Designing a minibinder against Clostridium beta-alanyl-CoA:ammonia lyase

Target sequence: MRETAVLNKKISTEDFANDRGIINVTRQFDYWGDVETEIMILCFGDESLCLGYHNAEFYEDVYLGDYLEFKATLIKSGNTSRTIRLETYKIATPTWRINKGNVPKELMTYFEKPKLIAEATSILVVKKELQRGEQPDGIIRDPWREVKL

Starting binder sequence: MKKRYNAYRVDTEGLDVSKLDVEDFKELAKKNFAEYSDDDEVFKLLEENLKKSGISVEKDEVTDDIFLLNRIDD

The two are predicted to dock like this:
């Protein structure tokens, strides 16, 4: 079974693009963290730790105004760990970036299909006593956490 | 131009990071891990990765979060 979370985001001045209009890769790590939160809540609750982003590959720069999709997919479950595939897709870019004509500032050019521009693997960890709710296949929440004398 | 990294977020809550160097941030990352996990094999992986040379510290200008970046070259 596969569990997936997504966040669609238009890159704005809040992301502090540099003088070439490009955002720092740390912005992608932060947005990946946001989509992982949905999976953390479903699998662990909100007290899990992301150990990091392993083999994070960045294929293209991200520009101010780009419209992105950040995607997290649960691909493996252990007793106290979850392995997550992270992806960033570029869905659209401002038309004025690729067409110098008299184009409305808000007009977006959509790609024929979303373009994969970054990917990584992350591992989320949390002790059994902090896990809550129903877990992915083969995982049973530790009931002793709820019964203390 | 493809860029490839291992990256680790460091929780620096309450600390004055202006006096910290890369080795201090590595120790914080290990402390962060210990609060959430007892898994010795995963900790060993974290520890081995943090021993690699060329690890840089990146501060996110939006959130002030600290990341340890290890560029992976082939």
């Amino acid at each position: 079974m596969r569990e997936t979370a997504v966040l669609n985001k238009k890159i704005s001045t809040e992301d502090f693009a540099n003088d070439r209009g490009i955002i720092n890769v740390t912005r992608q790590f932060d947005y990946w963290g946001d989509v992982e939160t949905e999976i953390m809540i479903l699998c662990f609750g909100d007290e899990s730790l992301c150990l990091g982003y392993h083999n994070a590959e960045f294929y293209e720069d991200v520009y101010l105004g780009d419209y992105l999709e950040f995607k997290a997919t649960l691909i493996k479950s252990g007793n106290t760990s979850r392995t997550i595939r992270l992806e960033t897709y570029k869905i659209a870019t401002p038309t004025w970036r690729i067409n110098k004509g008299n184009v409305p500032k808000e007009l977006m050019t959509y790609f024929e299909k979303p373009k994969l521009i970054a990917e990584a693997t992350s591992i989320l960890v949390v002790k059994k006593e902090l896990q809550r709710g129903e877990q992915p296949d083969g995982i049973i929440r530790d009931p002793w956490r709820e019964v203390k004398l | 131009m493809k860029k490839r990294y291992n990256a680790y977020r460091v929780d620096t809550e309450g600390l004055d990071v202006s006096k910290l160097d890369v080795e201090d941030f590595k120790e914080l990352a290990k402390k962060n891990f210990a609060e959430y996990s007892d898994d010795d094999e995963v900790f060993k992986l974290l520890e081995e990765n943090l021993k690699k040379s060329g690890i840089s510290v990146e501060k996110d200008e939006v959130t002030d979060d600290i990341f340890l970046l290890n560029r992976i070259d082939d």

All structures and effects on binding described here were computed, not measured.

1. The first candidate changed the starting binder's K to R at position 2 and A to L at position 7. Predicted affinity decreased, and the start remained the working design. No reliable complex was modelled. A7, in the binder's first strand, had rested against target F29 and Y53 while pairing with the Y53 backbone, so leucine may have been too bulky there.

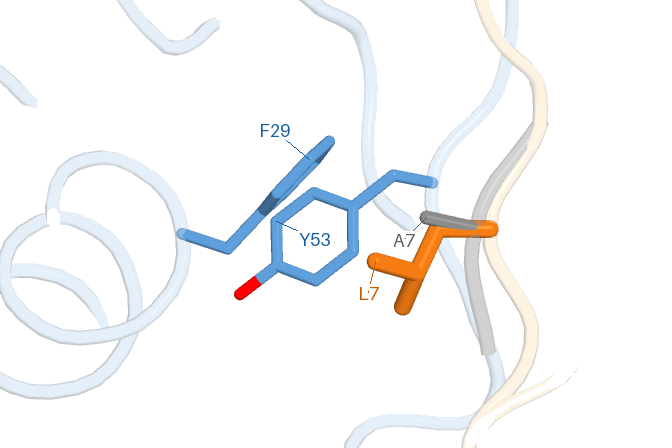
A to L at position 7 beside target F29 and Y53, with the old side chain gray, the new one orange and target residues blue. In every panel, a dashed line is a polar contact in that particular model; some don't hold up in repeat predictions, and the text doesn't count them.

2. Changing K to R at position 2, E to R at 35, Y to I at 36 and I to F at 72 left predicted affinity about the same. Among these loop residues, R2 kept the salt bridge to target E57. I36 touched target L49 and L51 but lost tyrosine's backbone hydrogen bond to target K127, while R35 gained a backbone hydrogen bond there, perhaps compensating. None was kept.

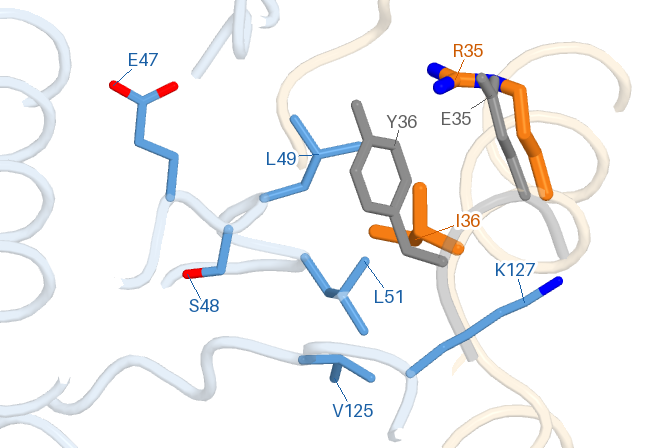
Y to I at position 36 and E to R at 35, near target L49, L51 and K127.

3. With R to L at position 4, E to I at 35 and D to T at 60, predicted affinity decreased sharply. The candidate could not be placed reliably and was dropped. Strand residues R4 and D60 had formed salt bridges with target E57 and R27, respectively, and D60 had also hydrogen-bonded to target T26. Removing both charges may have loosened two separate anchors.

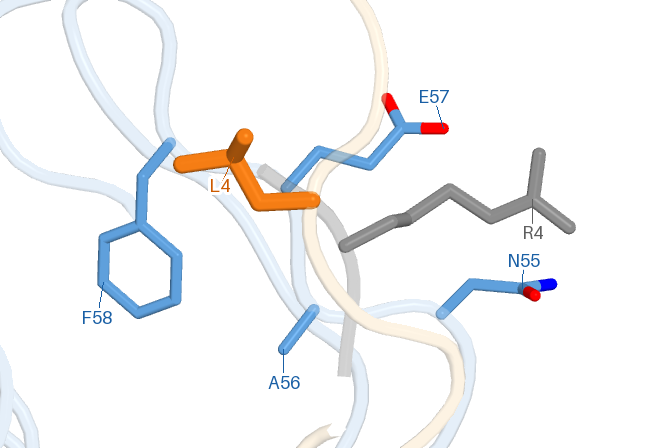
R to L at position 4, near target N55 and E57.

4. Substituting R to Y at position 4 and F to I at 33 made little difference to predicted affinity. Y4 lay against target E57 without arginine's salt bridge, and I33, in the first helix, scarcely reached target L51. Binder Y36 and F43 gained contact with L51, possibly making up for the smaller side chain. The working design stood.

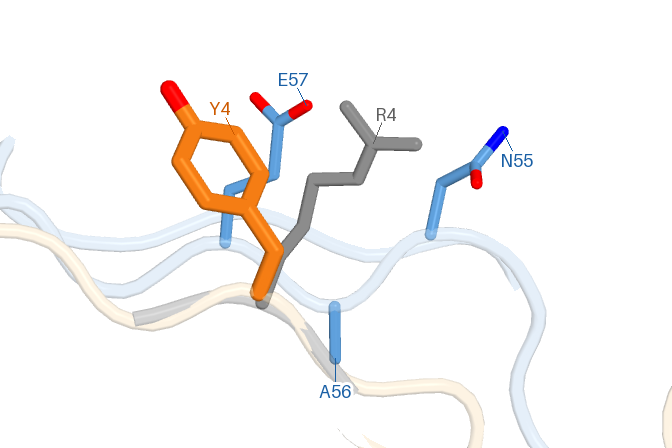
R to Y at position 4, beside target N55, A56 and E57.

5. The next candidate combined A to S at position 7, Y to D at 8, F to L at 33 and L to R at 69. A large decrease in predicted affinity ruled it out. No dependable pose emerged, but binder A7 and L69 had both contacted target F29, whose nonpolar ring would probably be a poor partner for serine and arginine.

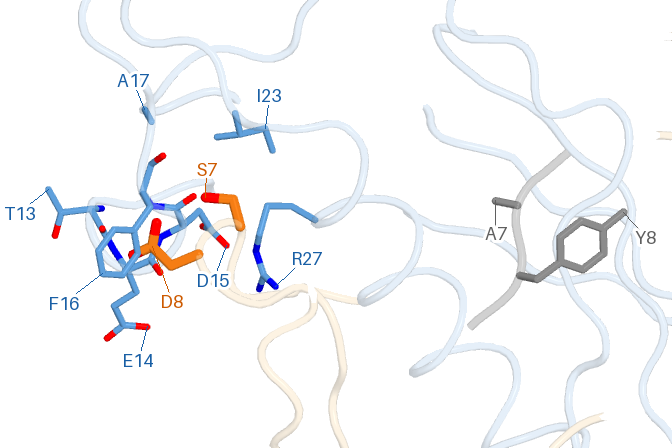
A to S at position 7 and Y to D at 8, overlaid on the earlier pose, with target E14, D15, F16 and R27.

6. Predicted affinity held steady after N to Q at position 32, F to W at 33 and Y to Q at 36. W33 preserved the contact with target L51, and Q36 still met target L49, although the backbone bond to target K127 disappeared. That bond seemed dispensable in this combination, which was not adopted.

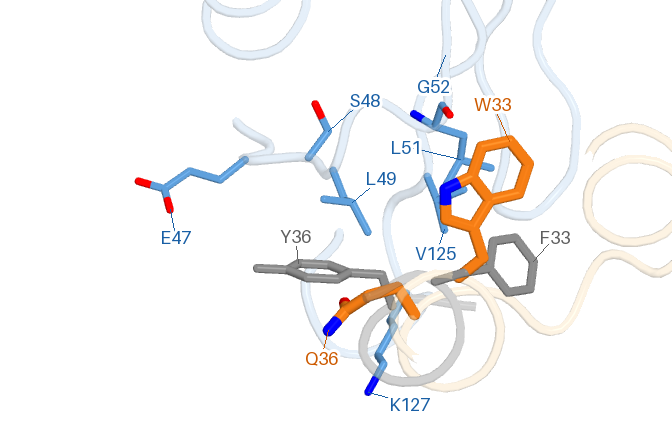
Y to Q at position 36 and F to W at 33, near target L49, L51 and K127.

7. Two substitutions, R to K at position 4 and R to K at 9, increased predicted affinity and gave a new working design. K4 lay against target N55 and E57 without arginine's hydrogen bond and salt bridge. K9 traded a salt bridge with target D30 for a backbone hydrogen bond with target L51, and binder E58 gained contacts with target N24 and T26. Longer strand pairing may have outweighed the lost charge pairs, though neither substitution was tested alone.

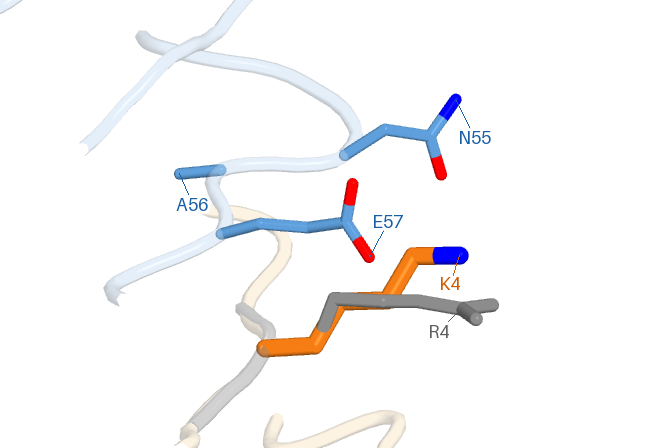
R to K at position 4, beside target N55 and E57.

8. When F to V at position 33 accompanied V to E at 62, predicted affinity decreased, and both were discarded. V33 still touched target L51 but no longer V125. Loop residue E62 kept valine's contacts with target F16 and R27. Reduced nonpolar coverage, or a charge beside the F16 ring, could have been responsible.

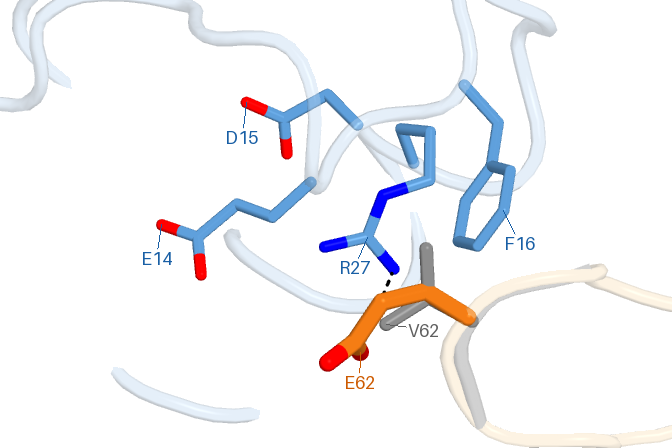
V to E at position 62, near target D15, F16 and R27.

9. This candidate carried K to R at position 4, N to H at 32, L to D at 46 and T to S at 63. Its predicted affinity decreased, so it was set aside. R4 regained its bonds to target N55 and E57, while S63 largely lost touch with target D30. Position 46 had no stable target contact before or after, but aspartate may have destabilized the binder's second helix.

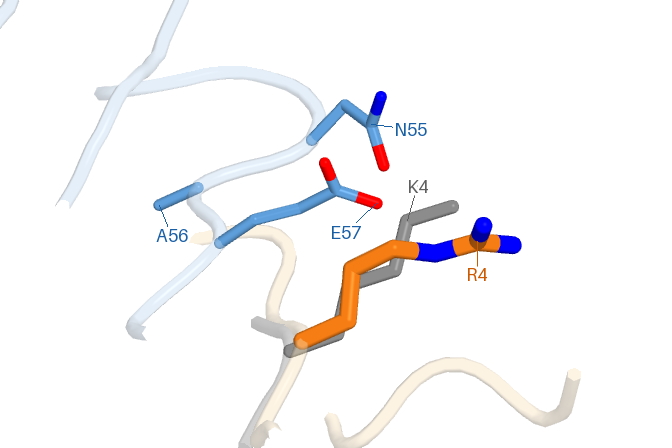
K to R at position 4, beside target N55 and E57.

10. Together, Y to N at position 5, D to L at 60, V to I at 62 and I to R at 72 greatly decreased predicted affinity and were rejected. The binder's placement became uncertain. Y5 had paired with the backbone of target N55 and A56 and leaned on target F58. Losing its ring, or the polar bonds from D60 to target T26 and R27, was a plausible cause.

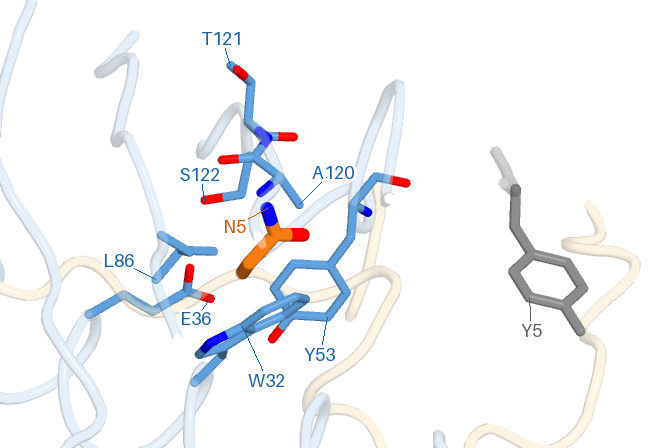
Y to N at position 5, overlaid on the earlier pose, with target W32, E36 and Y53.

11. The substitutions K to A at position 2, Y to H at 36, T to R at 63 and I to L at 72 decreased predicted affinity and were not retained. A2 could not form the salt bridge to target E57. H36 kept target L49 but lost tyrosine's other contacts, including V125 and K127. R63 formed a salt bridge with target D34 yet approached the like charge of target R27. Binder K9 also lost its backbone bond, so several changes may have contributed.

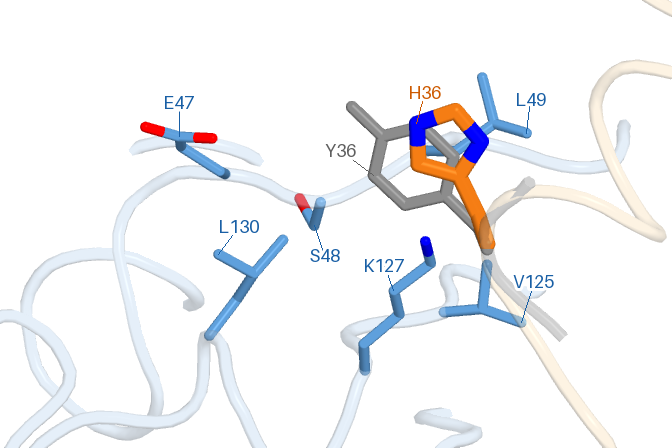
Y to H at position 36, near target L49, V125 and K127.

12. After N to F at position 6, K to R at 9, N to I at 32 and A to R at 34, predicted affinity was essentially unchanged. R9 recovered the salt bridge to target D30 while keeping the backbone bond to target L51. F6 met target H54, but binder positions 5 and 6 both lost hydrogen bonds to target N55. Gains and losses may have cancelled, and the working design stayed as it was.

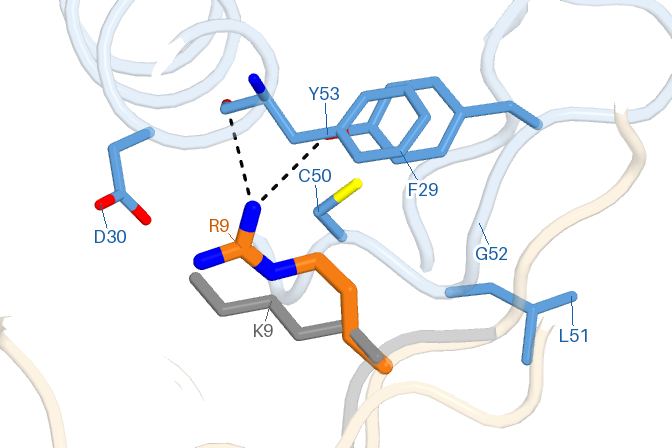
K to R at position 9, among target F29, D30, L51 and Y53.

13. Combining M to G at position 1, N to D at 6 and N to I at 32 brought a decrease in predicted affinity, and the candidate was dropped. D6 kept the bond to target N55 and added one to H54, while I32 settled against target L49 and L51. Binder Y36 and S37 lost contact with target S48 and V125, respectively. These mixed changes did not clearly explain the result.

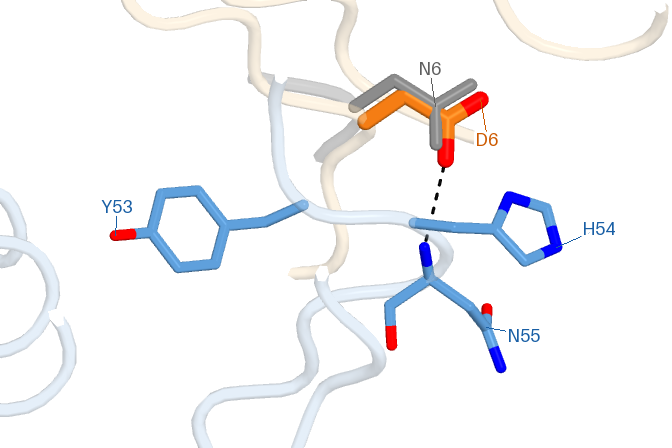
N to D at position 6, beside target H54 and N55.

14. With K to R at position 2, Y to L at 8 and E to P at 61, predicted affinity increased, and all three entered the working design. R2 preserved the salt bridge to target E57, whereas L8 gave up tyrosine's contact with target H54. P61 touched target R27 as well as F16, and proline may have stiffened this loop usefully. Elsewhere, binder E35 gained a salt bridge to target K127. The individual contributions were not separated.

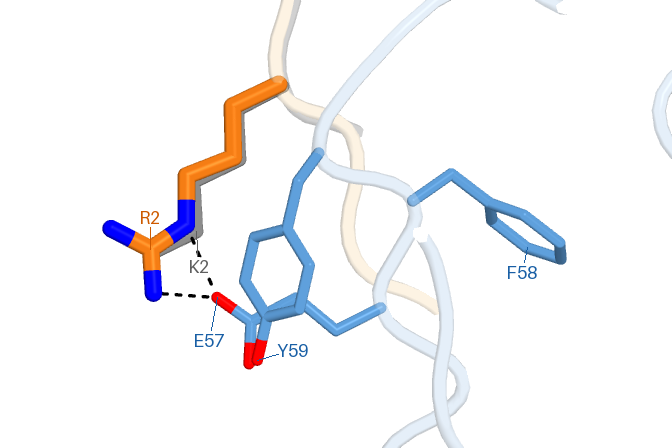
K to R at position 2, beside target E57 and Y59.

15. Another candidate introduced K to Y at position 3, K to F at 4 and I to N at 72. Predicted affinity decreased, and none was carried forward. Y3 maintained backbone pairing with target F58, but F4 lost contact with target N55, and binder R2 lost its salt bridge to target E57. Removing two positive charges near that glutamate may have been unfavorable.

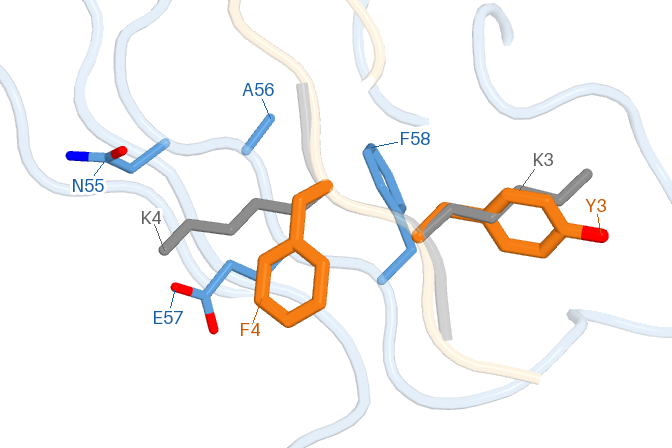
K to Y at position 3 and K to F at 4, near target N55, E57 and F58.

16. Changing M to G at position 1, E to D at 35, V to A at 42 and I to L at 72 increased predicted affinity, and this candidate became the working design. The shorter D35 retained the salt bridge to target K127, A42 largely withdrew from target L51, and G1 and L72 remained peripheral. Binder N32 and Y36 gained contacts with target L49 and T80, respectively, suggesting that this region had settled differently.

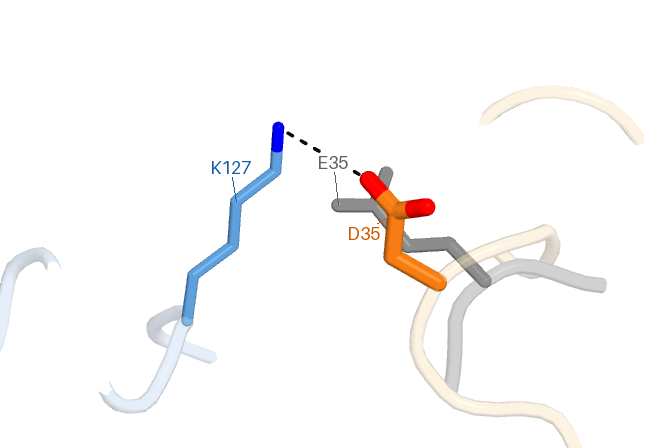
E to D at position 35, beside target K127.

The best design overall was candidate 16, which also carried the substitutions of candidates 7 and 14. Its predicted affinity was far above that of the start, and its interface was modelled with confidence.

Final binder sequence: GRKKYNALKVDTEGLDVSKLDVEDFKELAKKNFADYSDDDEAFKLLEENLKKSGISVEKDPVTDDIFLLNRLDD

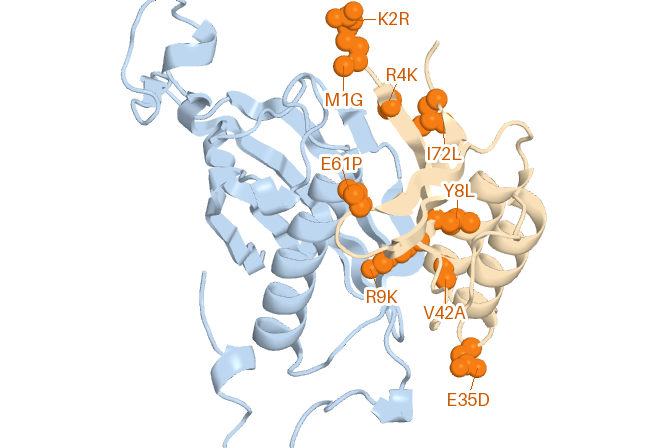
The final complex, with the target pale blue, the binder pale orange and side chains that differ from the start as orange spheres.

The predictions favored a binder whose first strand, at positions 3 to 9, paired with the target backbone between L51 and F58. The preferred strand had lysines at 3, 4 and 9, an aromatic ring at 5 against target F58, and a small alanine at 7 against target Y53. Additional salt bridges did not reliably increase predicted affinity.

On one flank, the predictions favored aspartate at 60 for target T26 and R27, proline and valine at 61 and 62 against target F16, and nonpolar F67 and L69 over target F29. On the other, binder F33 and L45 covered target L51, Y36 lay against target V125, and acidic D35 and E41 paired with target K127 and K76, respectively. Positions 33 and 36 tolerated some replacements. Because substitutions always came in groups, what to avoid remained an inference: bulk at 7, polar residues facing target F29, and loss of the ring at 5 or the carboxylate at 60.